# Side-chain replacements in a nanobody modelled against a Rhizobium MurR/RpiR regulator

The starting design is a nanobody (VHH) that sits across helices and loops of a DNA-binding MurR/RpiR family transcriptional regulator from Rhizobium, using both its CDR loops and its framework.

Target sequence, possibly a single domain: MTMKRQISVIQPKNLRDLKNMIAARVVIFNGQSERVIRIALEKPELIAFGTLQSIATECSVAPTTIVRVARLAGFENFADFKAMYRLHLRTIGSGAESPRPSPTSIF

Starting nanobody: EVQLVESGGGVVQPGGSLRLSCAASGFTFSDYILYWYRQAAGIERELIAAISLEGNAFYVDSVKGRFTISRDNSENTMYLQMNSLRAEDTGLYYCARQRALIGDDDVVLENLSWGQGTLVTVSS

Predicted complex (target, then binder):
Amino acid sequence: MTMKRQISVIQPKNLRDLKNMIAARVVIFNGQSERVIRIALEKPELIAFGTLQSIATECSVAPTTIVRVARLAGFENFADFKAMYRLHLRTIGSGAESPRPSPTSIF
Amino acid sequence: EVQLVESGGGVVQPGGSLRLSCAASGFTFSDYILYWYRQAAGIERELIAAISLEGNAFYVDSVKGRFTISRDNSENTMYLQMNSLRAEDTGLYYCARQRALIGDDDVVLENLSWGQGTLVTVSS
């Protein structure tokens, strides 16, 4: 049994930072993990709304590969990885009539 | 033995510049992704910049446009050029390494090796 060390890679705040880390090759995906991340970048709704099983089926990988991709991307678990994708889609979909008020904006 | 030795810290006024160095020994420097981390008093170390094997850089938003990371594989040294320094840049700066994945898909991210750090103080 190999002893694992603590990991200190910072979790990306948003999909833009993840894309930039991948483009810079300071986060690297190989083999099946690369297939998953490529599909996830092309179809962010797959991660945002899918289950481990449905995503694994779409990417033709085992569900454990999806968990591994989330960890490689700097997330502790799949739920946090999925949450970033859901926030991303919420952000690009928020072209409604007016900005939502914030506590600071409302006073 | 593996060593990372930070240097170049000091006291500087706001708007000033410093250049940090990270001298490496005891490992194959060109095989590693390299990082600069910063730790202000009372908070966790935070990643501020990273550089790939090929020399491509990533920066967090708070330092983009002000800091430049670079590496010289022939000298086994990484650098951080810090311009337009601000009071909030004050802290202990560490360099770190991570070996790039070799082989199959099963990636194990390992603990980074830490140096002692070099102190940067930005004050009037």

Numbering is sequential along each chain and follows no antibody scheme. In CDR2, Ala50, Ser52, Glu54 and Asn56 gather around target Ala24 to Val26, while Phe58 lies against the adjoining helix. Ile33 of CDR1 meets target Val26 and Ile28, and Val107 of CDR3 reaches target Leu72. From the framework, Tyr37 and Leu47 contact target Ser8 and Ile10, and Asp61 forms salt bridges with target Lys13 and Arg16.

All structures, gains and losses described here are computed, not measured.

## 1. N56Y

Binder Asn56 rests against target Ala24. With tyrosine in its place, the design greatly underperforms the starting nanobody in silico. No reliable pose emerges, possibly because the ring is too bulky to sit against the target helix.

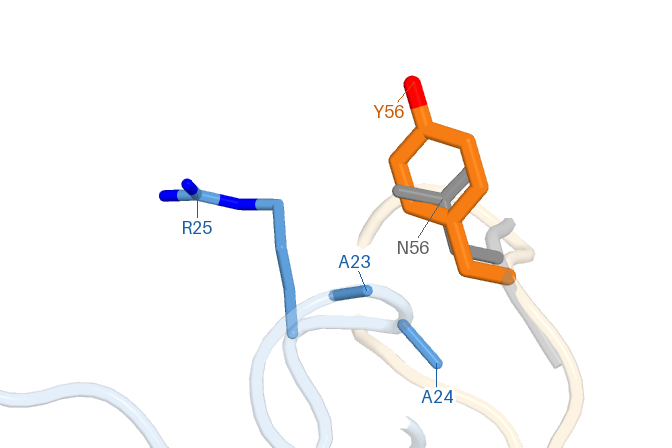
N56Y is shown with the old side chain gray, the new one orange, and target Ala23, Ala24 and Arg25 blue. Throughout, dashed lines are the polar contacts of just the one model drawn; the text counts only contacts that most of the models share.

## 2. S52F

Phenylalanine replaces binder Ser52, which hydrogen-bonds to the backbone of target Ala24 and lies against Arg25. The result falls far below the start, still the current lead, and its placement is uncertain. Loss of the hydroxyl and its hydrogen bond is a likely cause.

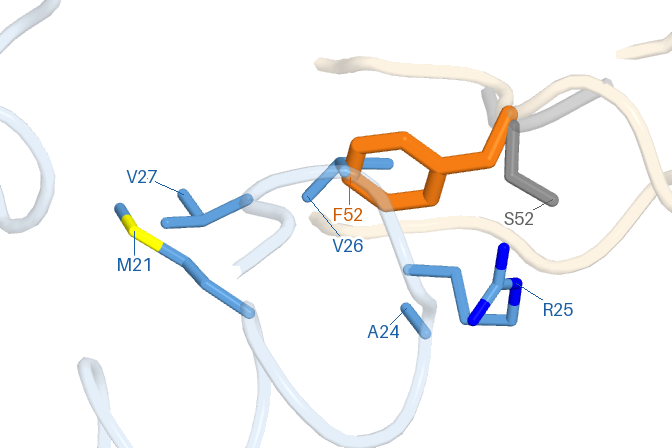
S52F is overlaid on the earlier pose beside target Ala24, Arg25 and Val26.

## 3. D106N

Asp106 in CDR3, which grazes target Arg68, becomes its neutral amide counterpart. This design outperforms the start in silico and becomes the current lead. Asn106 has no lasting target contact, so direct interactions do not explain the gain.

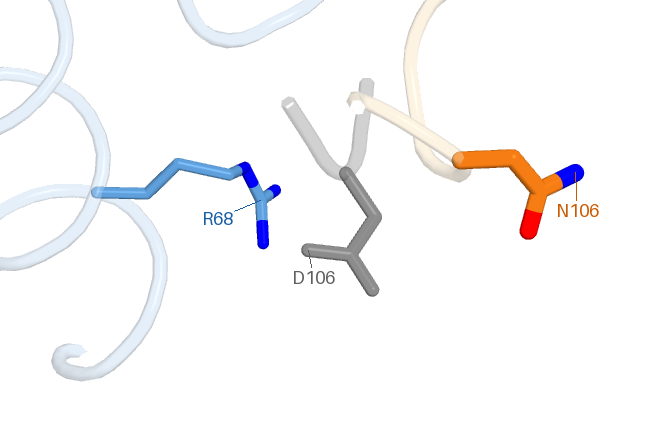
D106N appears with target Arg68.

## 4. D104L

Leucine takes the place of binder Asp104, which lightly touches target Asn30, Gln32, Ser33 and Arg68. The design underperforms the current lead by a wide margin and lacks a dependable pose. A hydrophobic side chain probably suits this polar patch poorly.

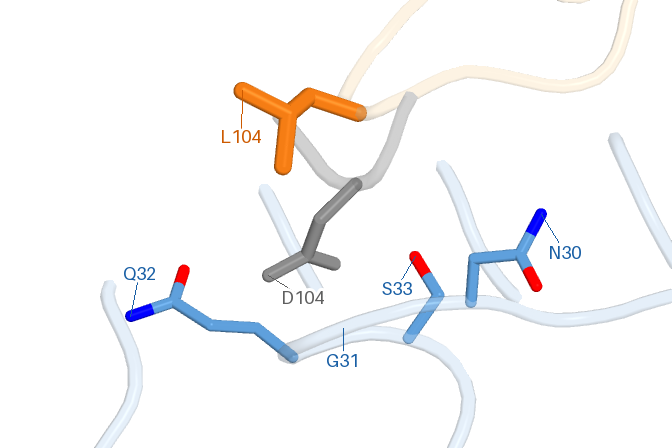
D104L is shown with target Asn30 through Ser33.

## 5. A100V

Ala100 in CDR3 has no consistent target contact, and valine adds two methyl groups to it. In silico, the variant does far worse than the current lead. The complex is not confidently modelled, perhaps because this version of the loop accommodates branching poorly.

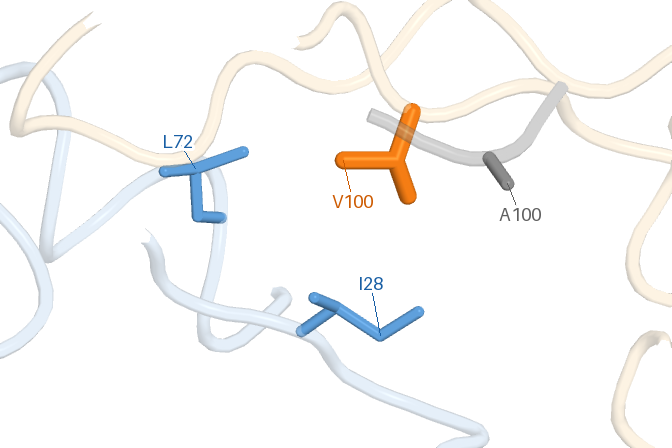
A100V is overlaid on the earlier pose with target Ile28 and Leu72.

## 6. N111P

Asn111, late in CDR3, lies against target Gln6 and is replaced by proline. The design outperforms the current lead, and N111P is carried forward with D106N. Pro111 only brushes Gln6, so the benefit may come from proline restricting the loop's backbone to a useful shape.

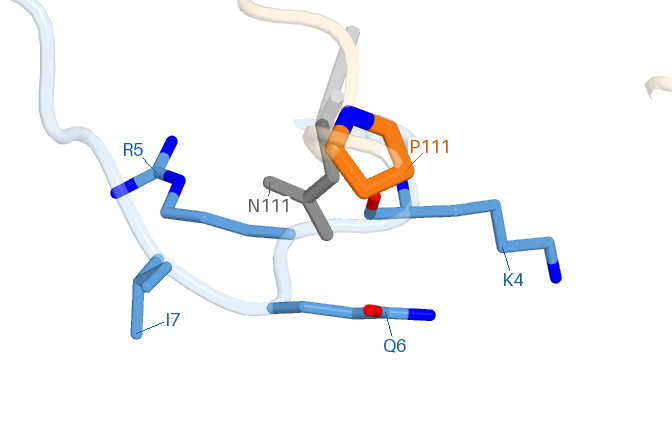
N111P appears with target Lys4 through Ile7.

## 7. A50R

Binder Ala50, whose methyl group meets target Val26, becomes arginine. This design heavily underperforms the current lead, with no trustworthy pose. A long, charged side chain probably cannot fit this close hydrophobic contact.

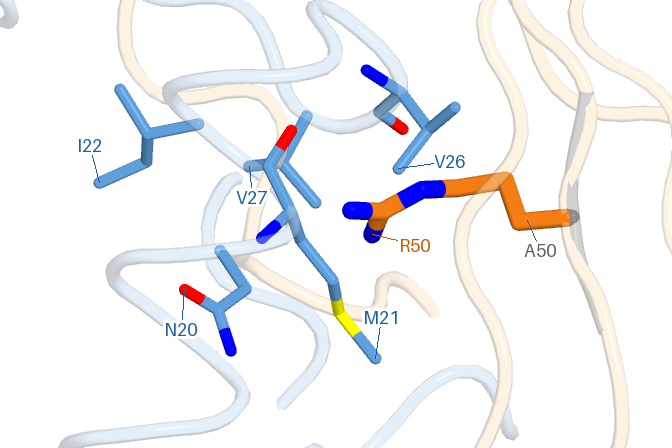
A50R is overlaid on the earlier pose near target Asn20, Met21 and Val26.

## 8. A50L

Leucine now replaces the same alanine opposite target Val26. The outcome is far below the current lead, and the binding geometry is unresolved. Since a hydrophobic replacement fares poorly alongside a charged one, size is the likelier constraint.

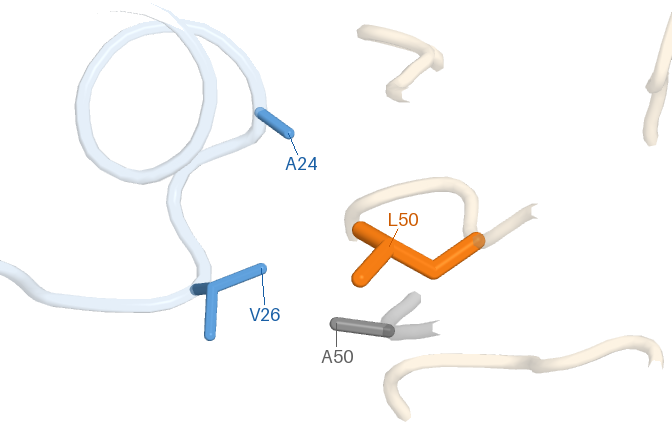
A50L is shown with target Ala24 and Val26.

## 9. A100V

Valine replaces binder Ala100 in the current lead, which now contains Pro111 and in which the alanine grazes target Ile28. The design outperforms that lead in silico and takes its place.

Val100 still only skims Ile28, but contacts change elsewhere. Binder Leu112 gains a backbone-to-backbone hydrogen bond with target Ser8, and binder Trp114 bonds to the backbone of target Ile7, while binder Ile33 loses its packing against Ile28. Only N111P separates this variant from design 5, so valine's effect depends on that proline. The two may jointly position CDR3 along the target's N-terminal segment.

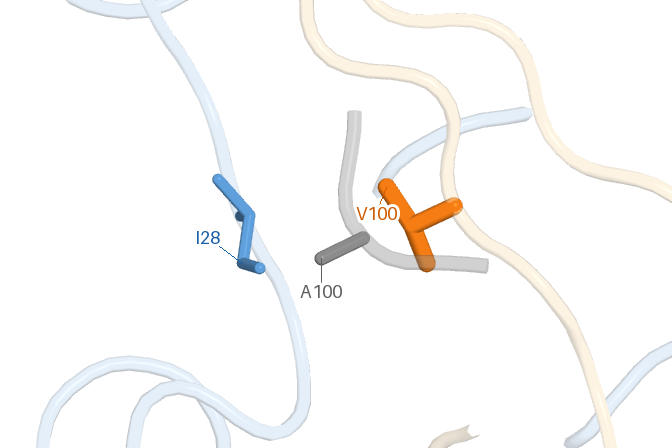
A100V appears with target Ile28.

## 10. S52W

Tryptophan replaces binder Ser52, the partner of target Arg25 and the Ala24 backbone. The design falls well short of the current lead and cannot be placed reliably. The indole can donate a hydrogen bond, but presumably not from where the serine hydroxyl sits.

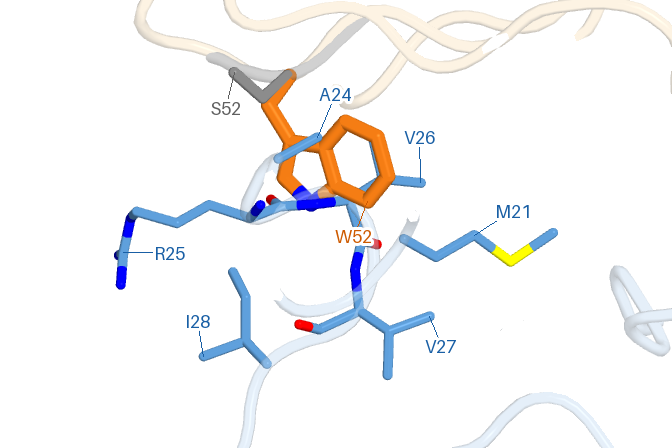
S52W is overlaid on the earlier pose beside target Ala24 through Ile28.

## 11. S52M

The same serine, bonded to target Ala24, becomes flexible methionine. A large drop from the current lead follows, with no convincing pose. Flexibility apparently does not compensate for the missing hydroxyl.

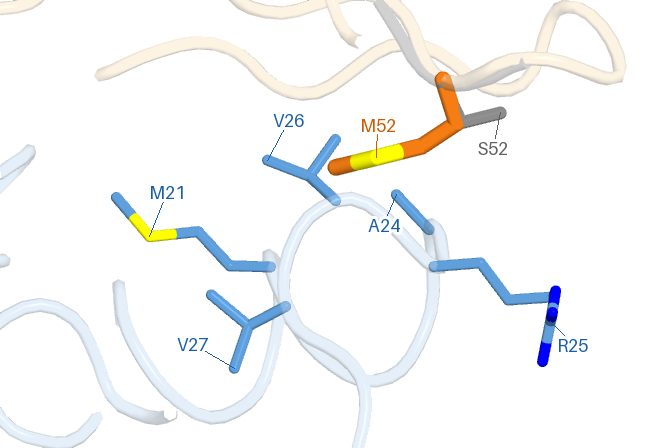
S52M is overlaid on the earlier pose near target Ala24 through Val27.

## 12. Y35N

Tyr35 in CDR1 rests on target Ile10 and is shortened to asparagine. This design greatly underperforms the current lead in silico. Asn35 scarcely reaches Ile10, and the nanobody shifts. Binder Tyr37 and Asn56 lose their hydrogen bonds to the backbones of target Ile10 and Ala24, respectively, and binder Val107 leaves target Asn30. The aromatic ring therefore seems to help orient the whole interface.

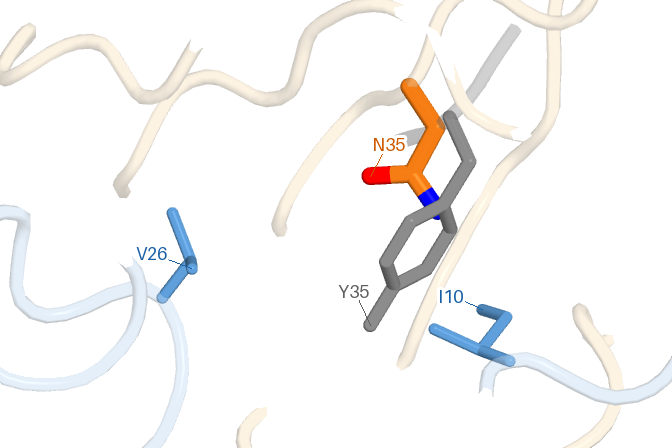
Y35N is shown with target Ile10 and Val26.

## 13. G103N

Asparagine replaces Gly103 in CDR3, whose backbone hydrogen-bonds to target Asn30. The variant trails far behind the current lead, and its pose is uncertain. The loop may need a backbone conformation that glycine adopts most easily.

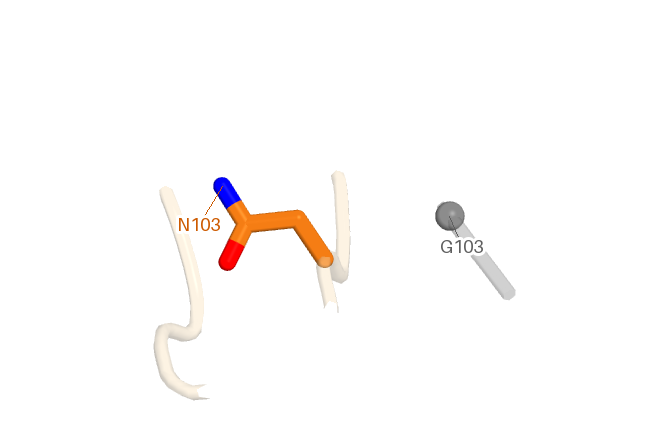
G103N is overlaid on the earlier pose, with no target residue close enough to draw.

## 14. D105Q

Binder Asp105, in marginal contact with target Asn30, becomes the longer, neutral glutamine. The design underperforms the current lead severely and yields no reliable complex. So slight a contact hardly explains the loss, though the carboxylate may support the loop's shape or its electrostatic fit.

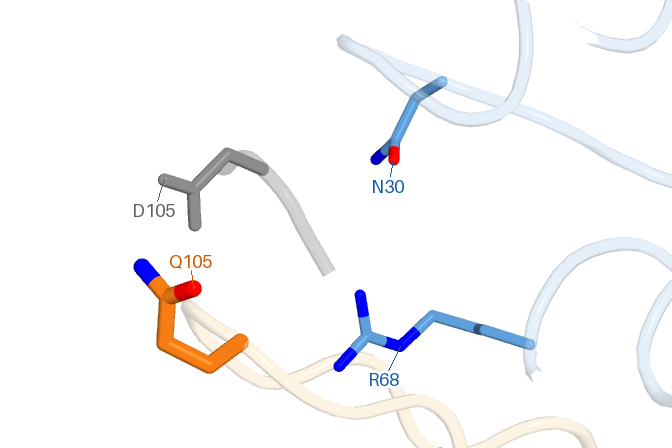
D105Q is overlaid on the earlier pose with target Asn30 and Arg68.

## 15. D105N

Asparagine keeps the size of binder Asp105, beside target Asn30, while removing its charge. Here too the design falls far below the current lead, without a settled pose. Together, the two amides point to the carboxylate as more important than side-chain length.

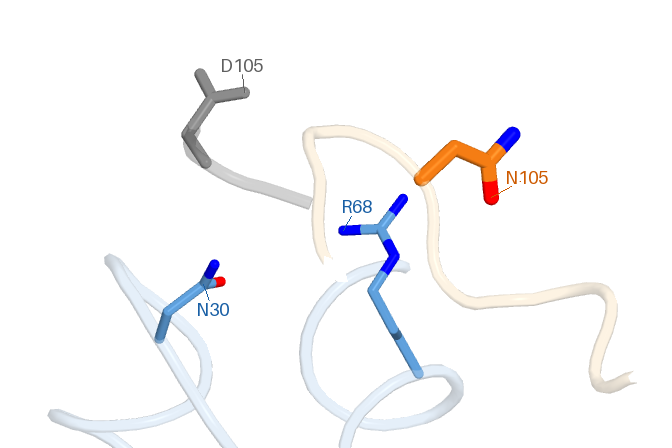
D105N is overlaid on the earlier pose with target Asn30 and Arg68.

## 16. S52Q

Glutamine puts a polar amide where binder Ser52 meets target Ala24 and Arg25. In silico, it underperforms the current lead by a large margin. No dependable pose results, suggesting that the hydrogen bond needs a short side chain as well as a polar one.

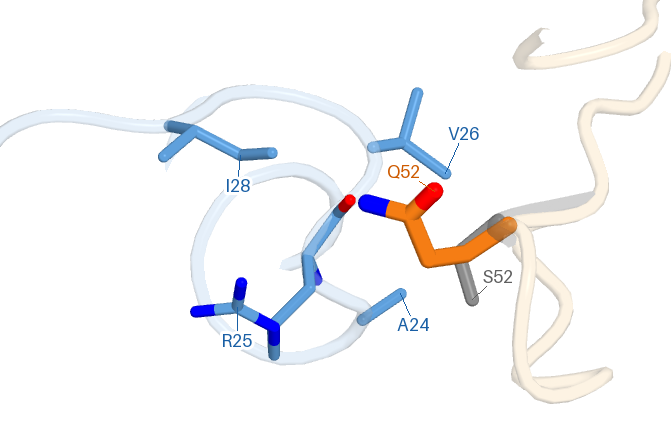
S52Q is overlaid on the earlier pose beside target Ala24, Arg25 and Val26.

## 17. F58M

Methionine replaces binder Phe58, which covers Asp17, Asn20 and Met21 on a target helix. The design fares much worse than the current lead and has no well-defined placement. A flexible chain probably cannot reproduce the ring's broad, rigid packing surface.

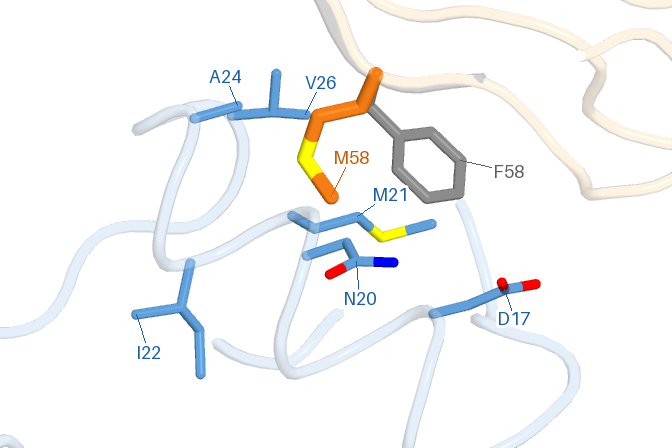
F58M is overlaid on the earlier pose near target Asp17, Asn20 and Met21.

## 18. S52G

Glycine removes the side chain through which binder Ser52 bonds to target Ala24. This design substantially underperforms the current lead, again without a reliable pose. Crowding cannot be the cause here, leaving the lost hydroxyl as the simplest explanation for all five replacements at this position.

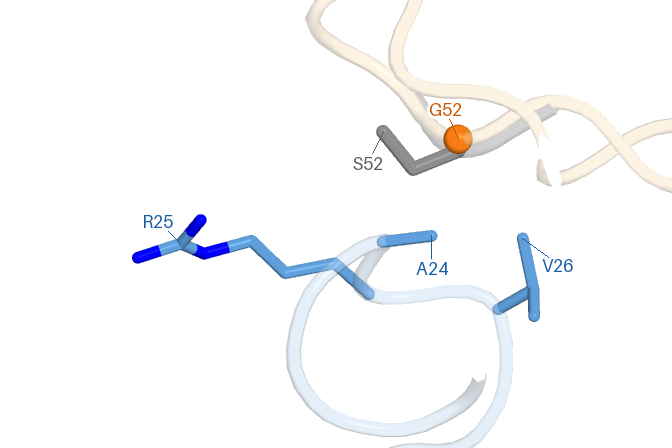
S52G is shown with target Ala24, Arg25 and Val26.

## The final design and what the target favors

Design 9, carrying A100V, D106N and N111P, is the best overall. It far outperforms the start in silico, and its interface is predicted with confidence.

Final nanobody: EVQLVESGGGVVQPGGSLRLSCAASGFTFSDYILYWYRQAAGIERELIAAISLEGNAFYVDSVKGRFTISRDNSENTMYLQMNSLRAEDTGLYYCARQRVLIGDDNVVLEPLSWGQGTLVTVSS

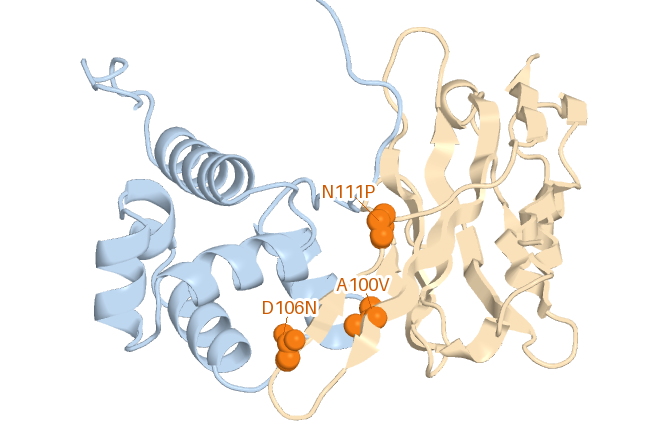
The final complex shows the target in pale blue and the binder in pale orange, with side chains that differ from the start as orange spheres.

Around target Asp17 to Val26, the predictions favor a closely fitted CDR2. This means a small Ala50 against target Val26, the short polar Ser52 and Asn56 bonded to the target Ala24 backbone, and an aromatic Phe58 on the helix. Binder Glu54 and Asp61 add modelled salt bridges to target Arg25 and Arg16, respectively, although no replacement tests them.

Along target Ile7 to Ile10, the favored arrangement combines the ring of binder Tyr35 with hydrogen bonds from binder Tyr37, Leu112 and Trp114 to the target backbone. In CDR3, hydrophobic Ile102 covers target Ile28, Val107 and Leu109 meet target Leu72, and Gly103 bonds to target Asn30. The loop does best with aspartates at 104 and 105, neutral Asn106, and Val100 accompanied by Pro111. The three retained replacements make little direct contact and probably act indirectly.

The predictions argue against adding bulk at binder positions 50 and 56, replacing Ser52 or Gly103, removing the rings at 35 and 58 or the carboxylates at 104 and 105, and introducing Val100 without Pro111.